Scientist: A lysine at this site forms salt bridges with the binder's aspartates, beside a patch of valines and methionines. The target is a DUF1858 domain-containing protein, and the binder is a nanobody.

The target sequence is: MKEVDLKKSVHDLTETYPELIGILKELGFLGVANGVMRNTVGRVTTIPQGAQKMGKDLGEVIKILEASGFQIKP

The starting nanobody is: QLQLVESGGGLVQAGGSLRLSCTASGSADVGGWFRQGPGKEREFVATIDLDLGSTYYVDSVKGRFTISRDNAKNTLYLQMNSLKSEDTAVYYCAAAGGWRSDGFEHWGKGTRVTVSS

Folding the sequences together gives this model.
């Protein structure tokens, strides 16, 4: 079972599920593809926080993640 | 283009403190401090999400260094306490547009910190 806990950092999620890097990049999280960014910015941000800052609808992000085979833990 | 200007570097004895400042010509999503010691590669020190205030530090500075910001002044700070000789480096301020960026894209010219024993 693949689970995305929305309270976890982008760093921790992409360490657990490396395929999230590509998915998040396609959702507009361009810096996620950069390892330095994941290990710095990614440790201080979550997916909801990143979506909010980019003006992206979290519901849409969740739908994409679910379509990719993840269960979402709010 | 976003310009970053560091200040506050200098000579300090081990155990002492310095506060570095970085004034930006505009806003950014993420700020950070990096440093480059003599003969070494540039290394990450600390980062802060400029909107949310969340911080992260490299292990070697945890408990000694504090990153903070004043968004009204577009200024990033690094408070460095309990300084050690290994903290000797040129300290660089850096900024990124958060996840819209492919990295830290904006860099200052650096401010030198020398810690003597």
């Amino acid at each position: 079972m693949k689970e995305v806990d929305l309270k976890k950092s982008v760093h921790d999620l992409t360490e657990t599920y490396p395929e999230l890097i590509g998915i998040l990049k396609e959702l507009g999280f361009l810096g996620v593809a950069n390892g330095v960014m994941r290990n710095t910015v990614g440790r201080v941000t979550t997916i909801p926080q990143g979506a909010q800052k980019m003006g992206k609808d979290l519901g849409e992000v969740i739908k994409i993640l679910e379509a990719s085979g993840f269960q979402i833990k709010p | 283009q976003l310009q970053l200007v560091e200040s506050g570097g200098g000579l300090v004895q081990a155990g002492g403190s310095l506060r570095l400042s970085c004034t930006a010509s505009g806003s950014a999503d993420v700020g950070g401090w990096f440093r480059q010691g003599p003969g070494k590669e540039r290394e990450f020190v600390a980062t802060i999400d400029l909107d949310l205030g969340s911080t992260y530090y490299v292990d070697s500075v945890k408990g000694r260094f504090t990153i903070s910001r004043d968004n009204a002044k577009n200024t990033l700070y690094l408070q460095m306490n309990s300084l050690k000789s290994e903290d000797t480096a040129v300290y660089y301020c850096a900024a990124a547009g958060g996840w819209r960026s492919d990295g830290f894209e904006h860099w200052g010219k650096g401010t030198r910190v020398t810690v003597s024993s």

Colleague: The structures and binding changes we discuss are computed predictions, not observations. Numbering runs sequentially along each chain, without an antibody scheme. Each step mutates the best nanobody so far, which we call the template.

Scientist: Binder Ser101 makes a backbone hydrogen bond with target Gly31. Does the Ser101Arg variant bind more tightly than the template?

Colleague: No, predicted binding is essentially unchanged, so the template stays. Arginine loses that bond and only grazes the target, while binder Phe104 gains contact with target Thr40, perhaps compensating.

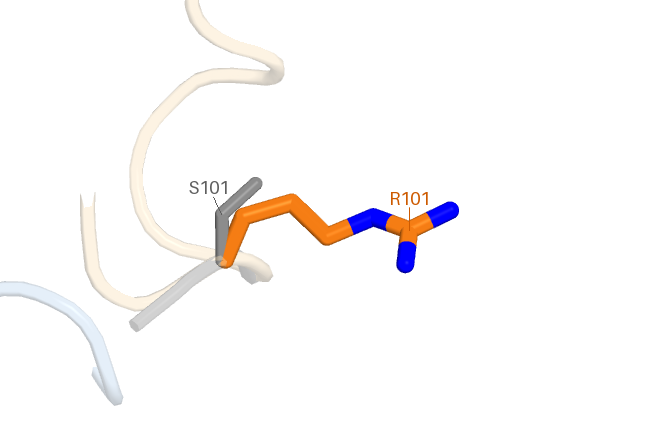
Ser101Arg, with the old side chain gray and the new orange; target residues, otherwise blue, are too distant to appear. Dashes in these pictures mark polar contacts in a single prediction; the text goes by what most predictions agree on, which may be fewer bonds.

Scientist: At that same serine, does Ser101Val tighten or loosen the complex?

Colleague: Neither; the modelled complex is about as stable, and serine stays. Valine keeps the bond to target Gly31, which uses only backbone atoms, so the side chain seems to matter little.

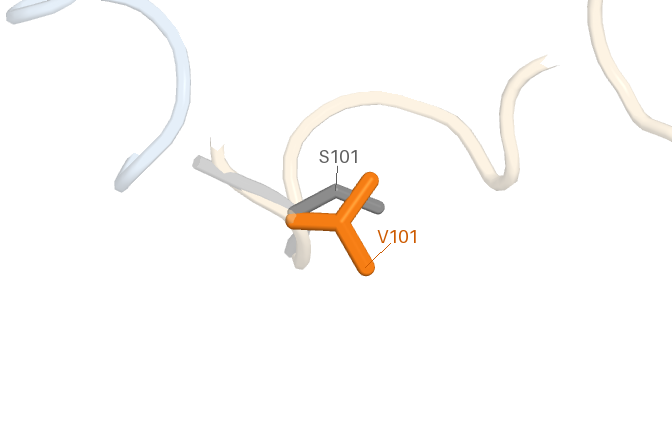
Ser101Val, with no target residue near enough to draw.

Scientist: Binder Leu52 rests on target Gln49, while binder Arg100 lies against target Met54 and hydrogen-bonds to its backbone and that of Lys53. Are Leu52Asn and Arg100Trp tolerated without loss of affinity?

Colleague: Yes, with predicted affinity about unchanged, though neither is kept. Asn52 has no stable partner. Trp100 reaches target Val10, Phe29, Val32 and Met54 and bonds to the Gly31 backbone. It takes over some contacts from binder Trp99, so gains and losses may cancel.

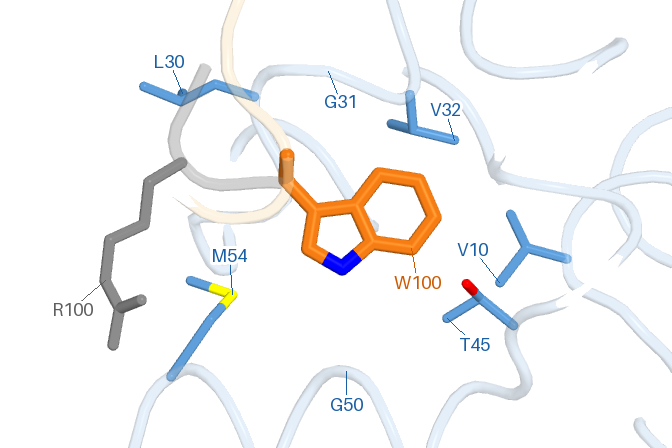
Arg100Trp among target residues including Val10, Gly31, Val32 and Met54.

Scientist: Binder Trp99 nestles among target Val10, Phe29, Val32, Met37 and Val41, with backbone bonds to Leu30 and Gly31. Binder Gly103 skims target Asn34 and Met37. Would Trp99Asn with Gly103Tyr improve, impair or maintain binding?

Colleague: It likely impairs binding, and the template stands. The predicted pose is too uncertain to describe contacts. Losing a large hydrophobic ring is a plausible cause, but tyrosine could also contribute.

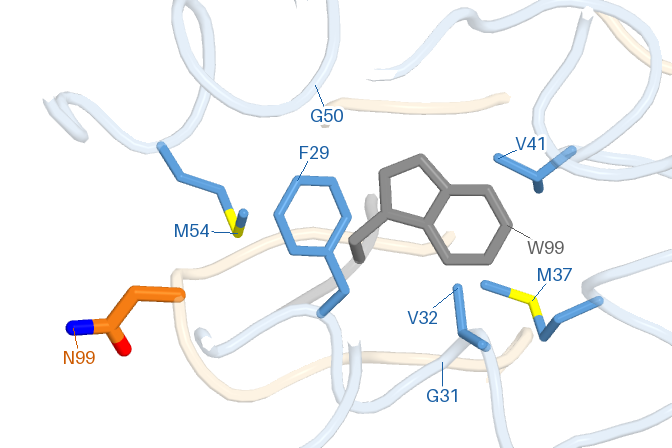
Trp99Asn laid onto the earlier pose, near target Phe29, Val32, Met37 and Val41.

Scientist: Binder Val30 touches target Val41. Does the Val30Tyr variant bind more tightly?

Colleague: Yes, far more tightly in the prediction, and it becomes the template. Tyr30 keeps target Val41, reaches Lys53 and hydrogen-bonds to Thr45. The ring probably spans a gap that valine cannot, bringing its hydroxyl to a polar partner. Binder Trp99 also trades target Val10 for Met54.

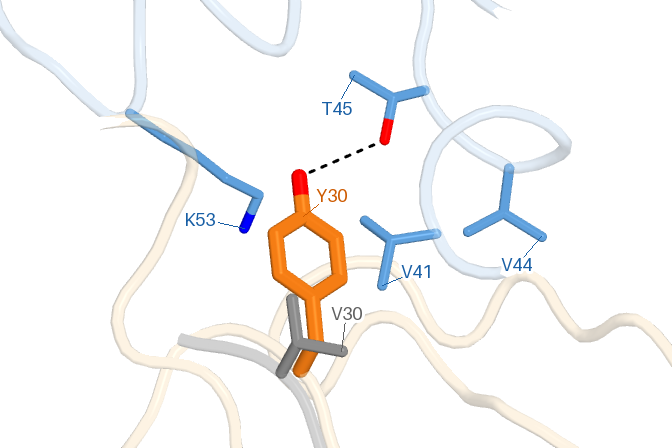
Val30Tyr with target Val41, Val44, Thr45 and Lys53.

Scientist: Binder Ser101 and Asp102 bond through their backbones to target Gly31 and Asn34, respectively. Do Ser101Gly and Asp102Leu tighten or loosen the complex?

Colleague: They tighten the modelled complex, and both are carried forward. Those bonds persist, Leu102 meets target Leu30, and binder Tyr30 picks up target Met37. Leucine against leucine may bury more hydrophobic surface, though glycine's flexibility could help too.

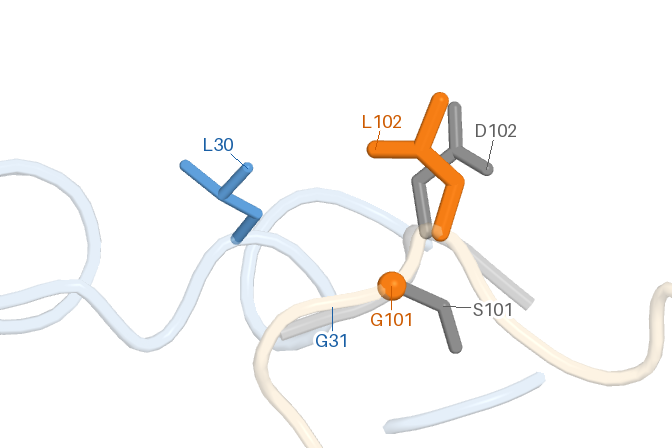
Ser101Gly and Asp102Leu with target Leu30 and Gly31.

Scientist: Binder Gly101 holds that backbone bond, and binder Phe104 leans on target Val41. Are Gly101Ser and Phe104Tyr tolerated?

Colleague: No, predicted affinity drops, so neither is adopted. Serine preserves the bond, while Tyr104 adds target Val36 and Met37 and a hydrogen bond to Thr40. These contacts don't explain the loss.

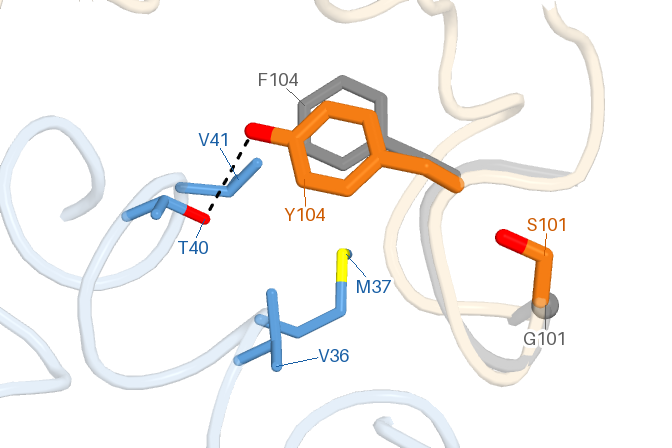
Gly101Ser and Phe104Tyr with target Val36, Met37, Thr40 and Val41.

Scientist: Binder Asp49 forms a salt bridge with target Lys53, and binder Trp99 fills its hydrophobic pocket. What is your estimate for Asp49Gln with Trp99Val?

Colleague: They likely impair binding severely. Gln49 touches the lysine without pairing charges, and Val99 merely brushes target Gly28 and Met54. Both the lost salt bridge and the vacated pocket could be costly.

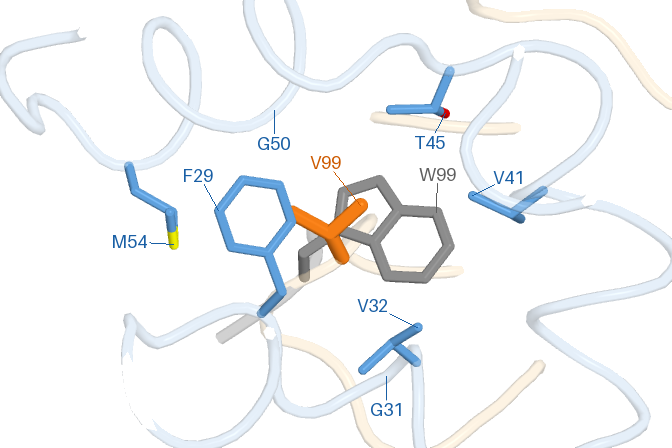
Trp99Val with target residues including Phe29, Val32, Val41 and Met54.

Scientist: Binder Ser54 touches target Val44, and binder Arg100 bonds to the backbone of target Met54. Do Ser54Lys and Arg100Tyr give tighter binding?

Colleague: No, predicted binding is weaker. Both new side chains touch the same partners, but the hydrogen bond is gone. That may account for it, although this step cannot separate the mutations.

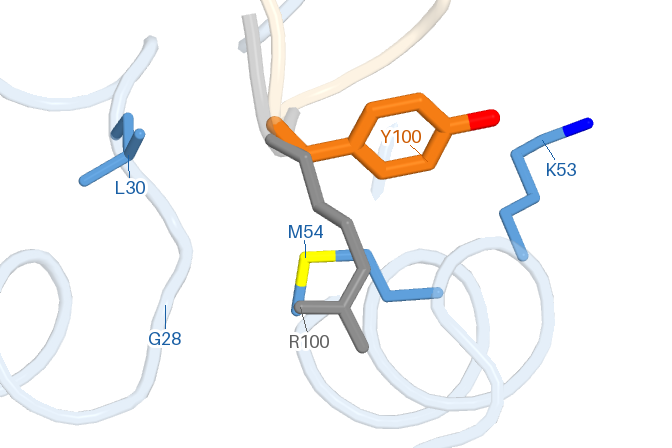
Arg100Tyr with target Gly28, Leu30, Lys53 and Met54.

Scientist: Binder Tyr56 lies along target Arg43 and hydrogen-bonds to it. Does Tyr56Ile, together with Ser54Arg beside target Val44, tighten or loosen the complex?

Colleague: The pair greatly loosens the modelled complex. Ile56 touches target Thr40 and Arg43 without the hydrogen bond. Arg54 bonds to target Gln49, which loses contact with binder Leu52. The new bond apparently cannot repay those losses.

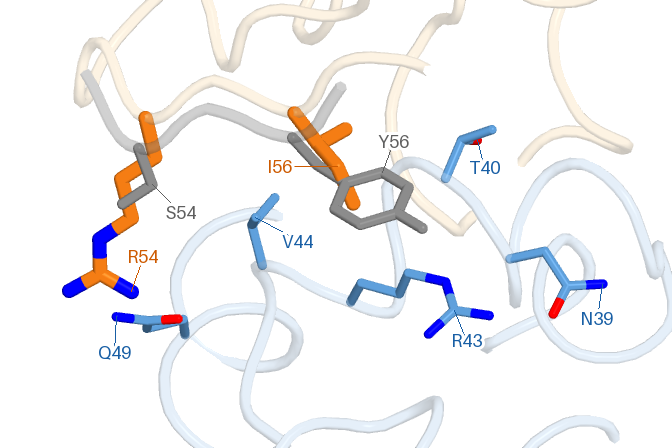
Ser54Arg and Tyr56Ile with target Thr40, Arg43, Val44 and Gln49.

Scientist: Binder Thr55 hardly reaches target Val44. Is Thr55Val tolerated alongside Tyr56Met, which again replaces the partner of target Arg43?

Colleague: No, computed affinity falls. Val55 stays peripheral, and Met56 contacts target Thr40 and Arg43 with no hydrogen bond. A flexible hydrophobic chain may be an incomplete substitute for tyrosine's ring and hydroxyl.

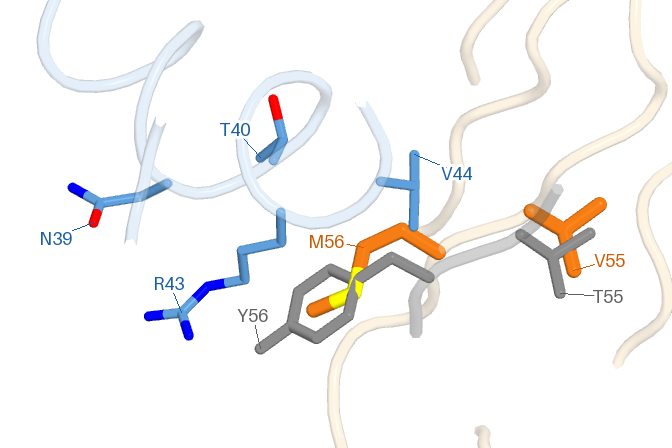
Thr55Val and Tyr56Met with target Asn39, Thr40, Arg43 and Val44.

Scientist: Would changing that tyrosine alone, with Tyr56Val, improve, impair or maintain binding?

Colleague: It likely impairs binding by a large margin. Val56 touches target Arg43 and Val44, but cannot lay a flat ring against the arginine or offer a hydroxyl. This single mutation suggests that simple hydrophobic contact is insufficient here.

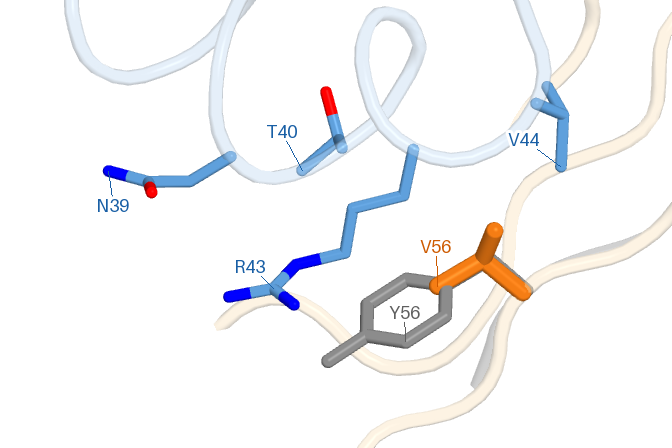
Tyr56Val with target Asn39, Thr40, Arg43 and Val44.

Scientist: Binder Asp29 sits against target Lys53, and binder Trp99 occupies the pocket. Does a variant with Asp29Glu and Trp99Asn bind more tightly?

Colleague: No, binding is predicted to be far weaker. Neither new residue holds a lasting contact. Small, polar asparagine seems poorly suited to a hydrophobic pocket, though glutamate may share the blame.

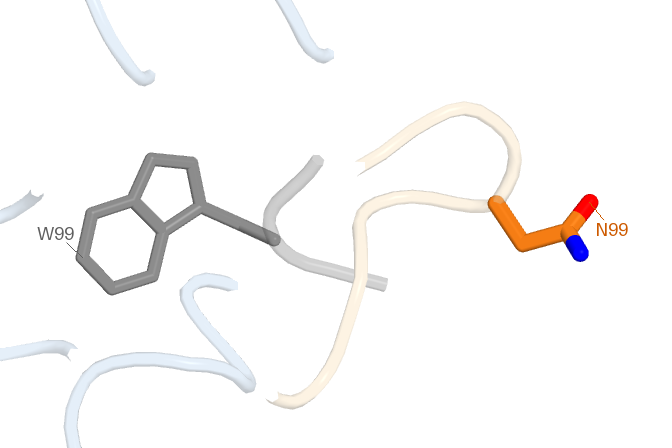
Trp99Asn, with the old binder laid onto the new pose and no target residue within drawing range.

Scientist: Binder Tyr56 and Arg100 hydrogen-bond to target Arg43 and Met54, respectively. Do Tyr56Trp and Arg100Val tighten or loosen the complex?

Colleague: They loosen it in the model. Each still touches its partner, but neither hydrogen bond survives, suggesting that the polar groups add something beyond bulk.

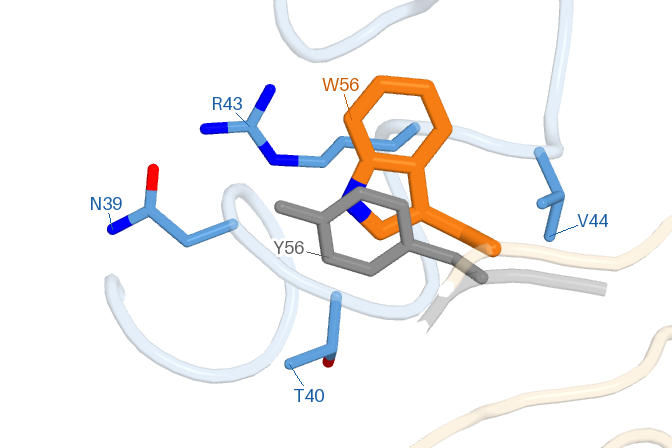
Tyr56Trp with target Asn39, Thr40, Arg43 and Val44.

Scientist: Is Arg100Ile alone tolerated at that contact with target Met54?

Colleague: No, some predicted affinity is lost. Isoleucine still rests against the methionine but makes no bond to its backbone. Arginine's reach and hydrogen-bond donors probably suit this spot better.

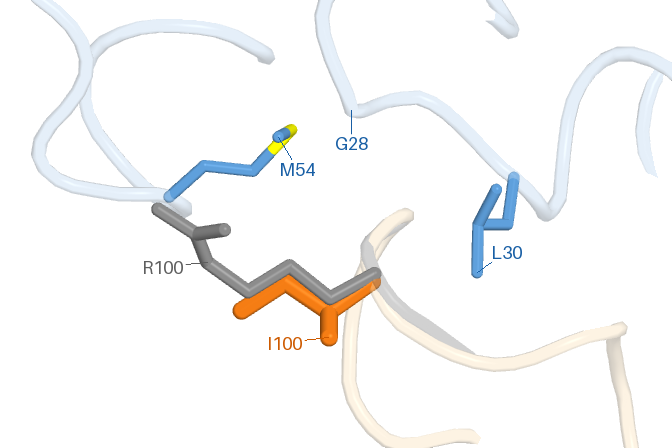
Arg100Ile with target Gly28, Leu30 and Met54.

Scientist: Binder Tyr30 contacts target Met37, Val41 and Lys53 and bonds to Thr45. What do you expect from Tyr30His?

Colleague: It likely impairs binding sharply. Histidine retains only target Val41. Its shorter side chain probably cannot span the site, so a ring alone is not enough.

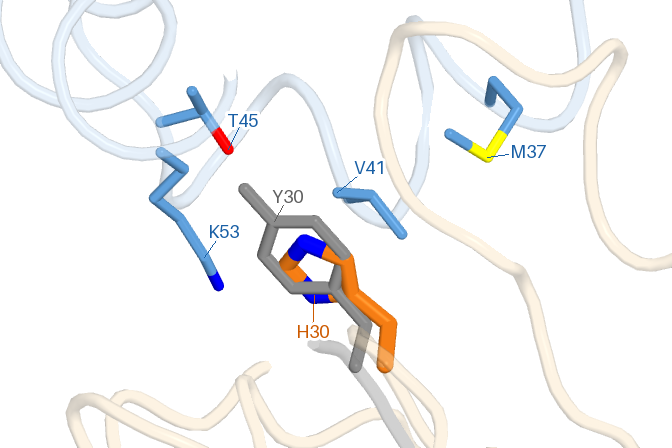
Tyr30His with target Met37, Val41, Thr45 and Lys53.

Scientist: Binder Thr47 touches target Thr40, and the template still has Arg100 bonded to target Met54. Do Thr47Ser and Arg100Ala give tighter binding?

Colleague: No, predicted binding is much weaker. Ser47 gains a hydrogen bond to the backbone of target Thr40, but Ala100 scarcely reaches the target. Losing arginine's packing as well as its bond may dominate, though serine's effect isn't isolated.

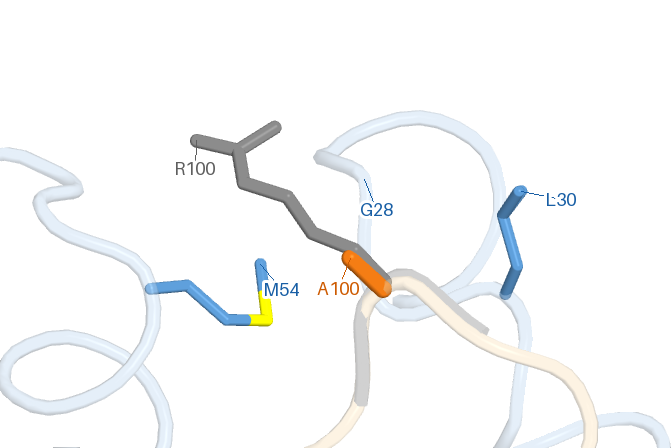
Arg100Ala with target Gly28, Leu30 and Met54.

Scientist: Binder Ala96 just grazes target Met37, and binder Phe104 rests on target Val41. Do Ala96Val and Phe104Tyr tighten or loosen the complex?

Colleague: They tighten the modelled complex, and both enter the template. Val96 settles against target Met37, while Tyr104 contacts target Val36, Thr40 and Val41 and hydrogen-bonds to Thr40. Valine may fill a small gap. Phe104Tyr also appeared in a losing pair with Gly101Ser, so its own contribution remains uncertain.

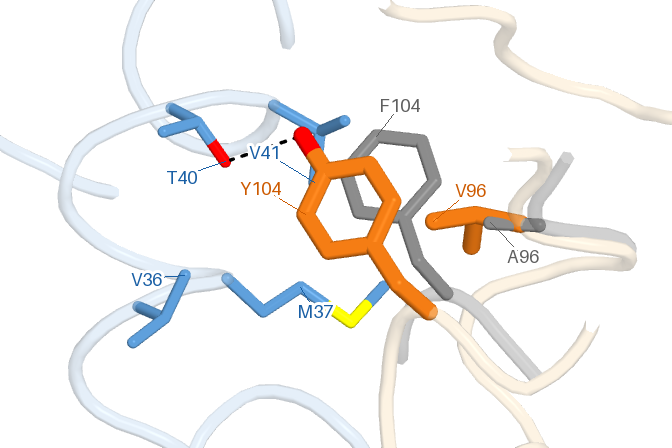
Ala96Val and Phe104Tyr with target Val36, Met37, Thr40 and Val41.

Scientist: Which design is best overall?

Colleague: The one carrying Val30Tyr, Ala96Val, Ser101Gly, Asp102Leu and Phe104Tyr. It is predicted to bind far better than the start, with a confidently modelled interface.

Its sequence is: QLQLVESGGGLVQAGGSLRLSCTASGSADYGGWFRQGPGKEREFVATIDLDLGSTYYVDSVKGRFTISRDNAKNTLYLQMNSLKSEDTAVYYCAAVGGWRGLGYEHWGKGTRVTVSS

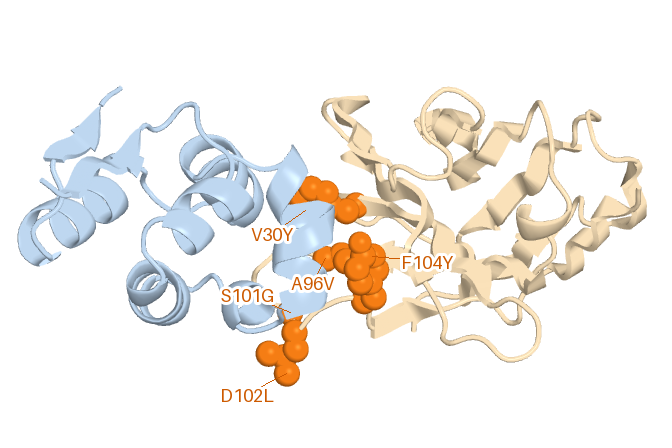
The final complex, with the target pale blue, the binder pale orange and side chains that differ from the start as orange spheres.

Scientist: What does this target want from a binder?

Colleague: The predictions favor aromatic anchors on the binder: Trp99 in the pocket lined by target Phe29, Val32, Met37 and Val41, Tyr30 reaching target Thr45 and Lys53, and Tyr56 bonded to target Arg43. Around them, binder Arg100 bonds to the backbone of target Met54, and binder Asp49 and Asp51 pair with target Lys53.

They also favor binder Leu102 against target Leu30, together with Gly101, and binder Val96 against target Met37, together with Tyr104. Each of those gains is supported only as a pair.

They argue against shrinking the anchors or trading the hydrogen bonds at binder positions 56 and 100 for plain hydrophobic contact. Tryptophan at 100 breaks even in one paired step, where it finds other partners. Extra contacts alone guarantee nothing, so the safer course is to add packing while preserving the existing polar bonds.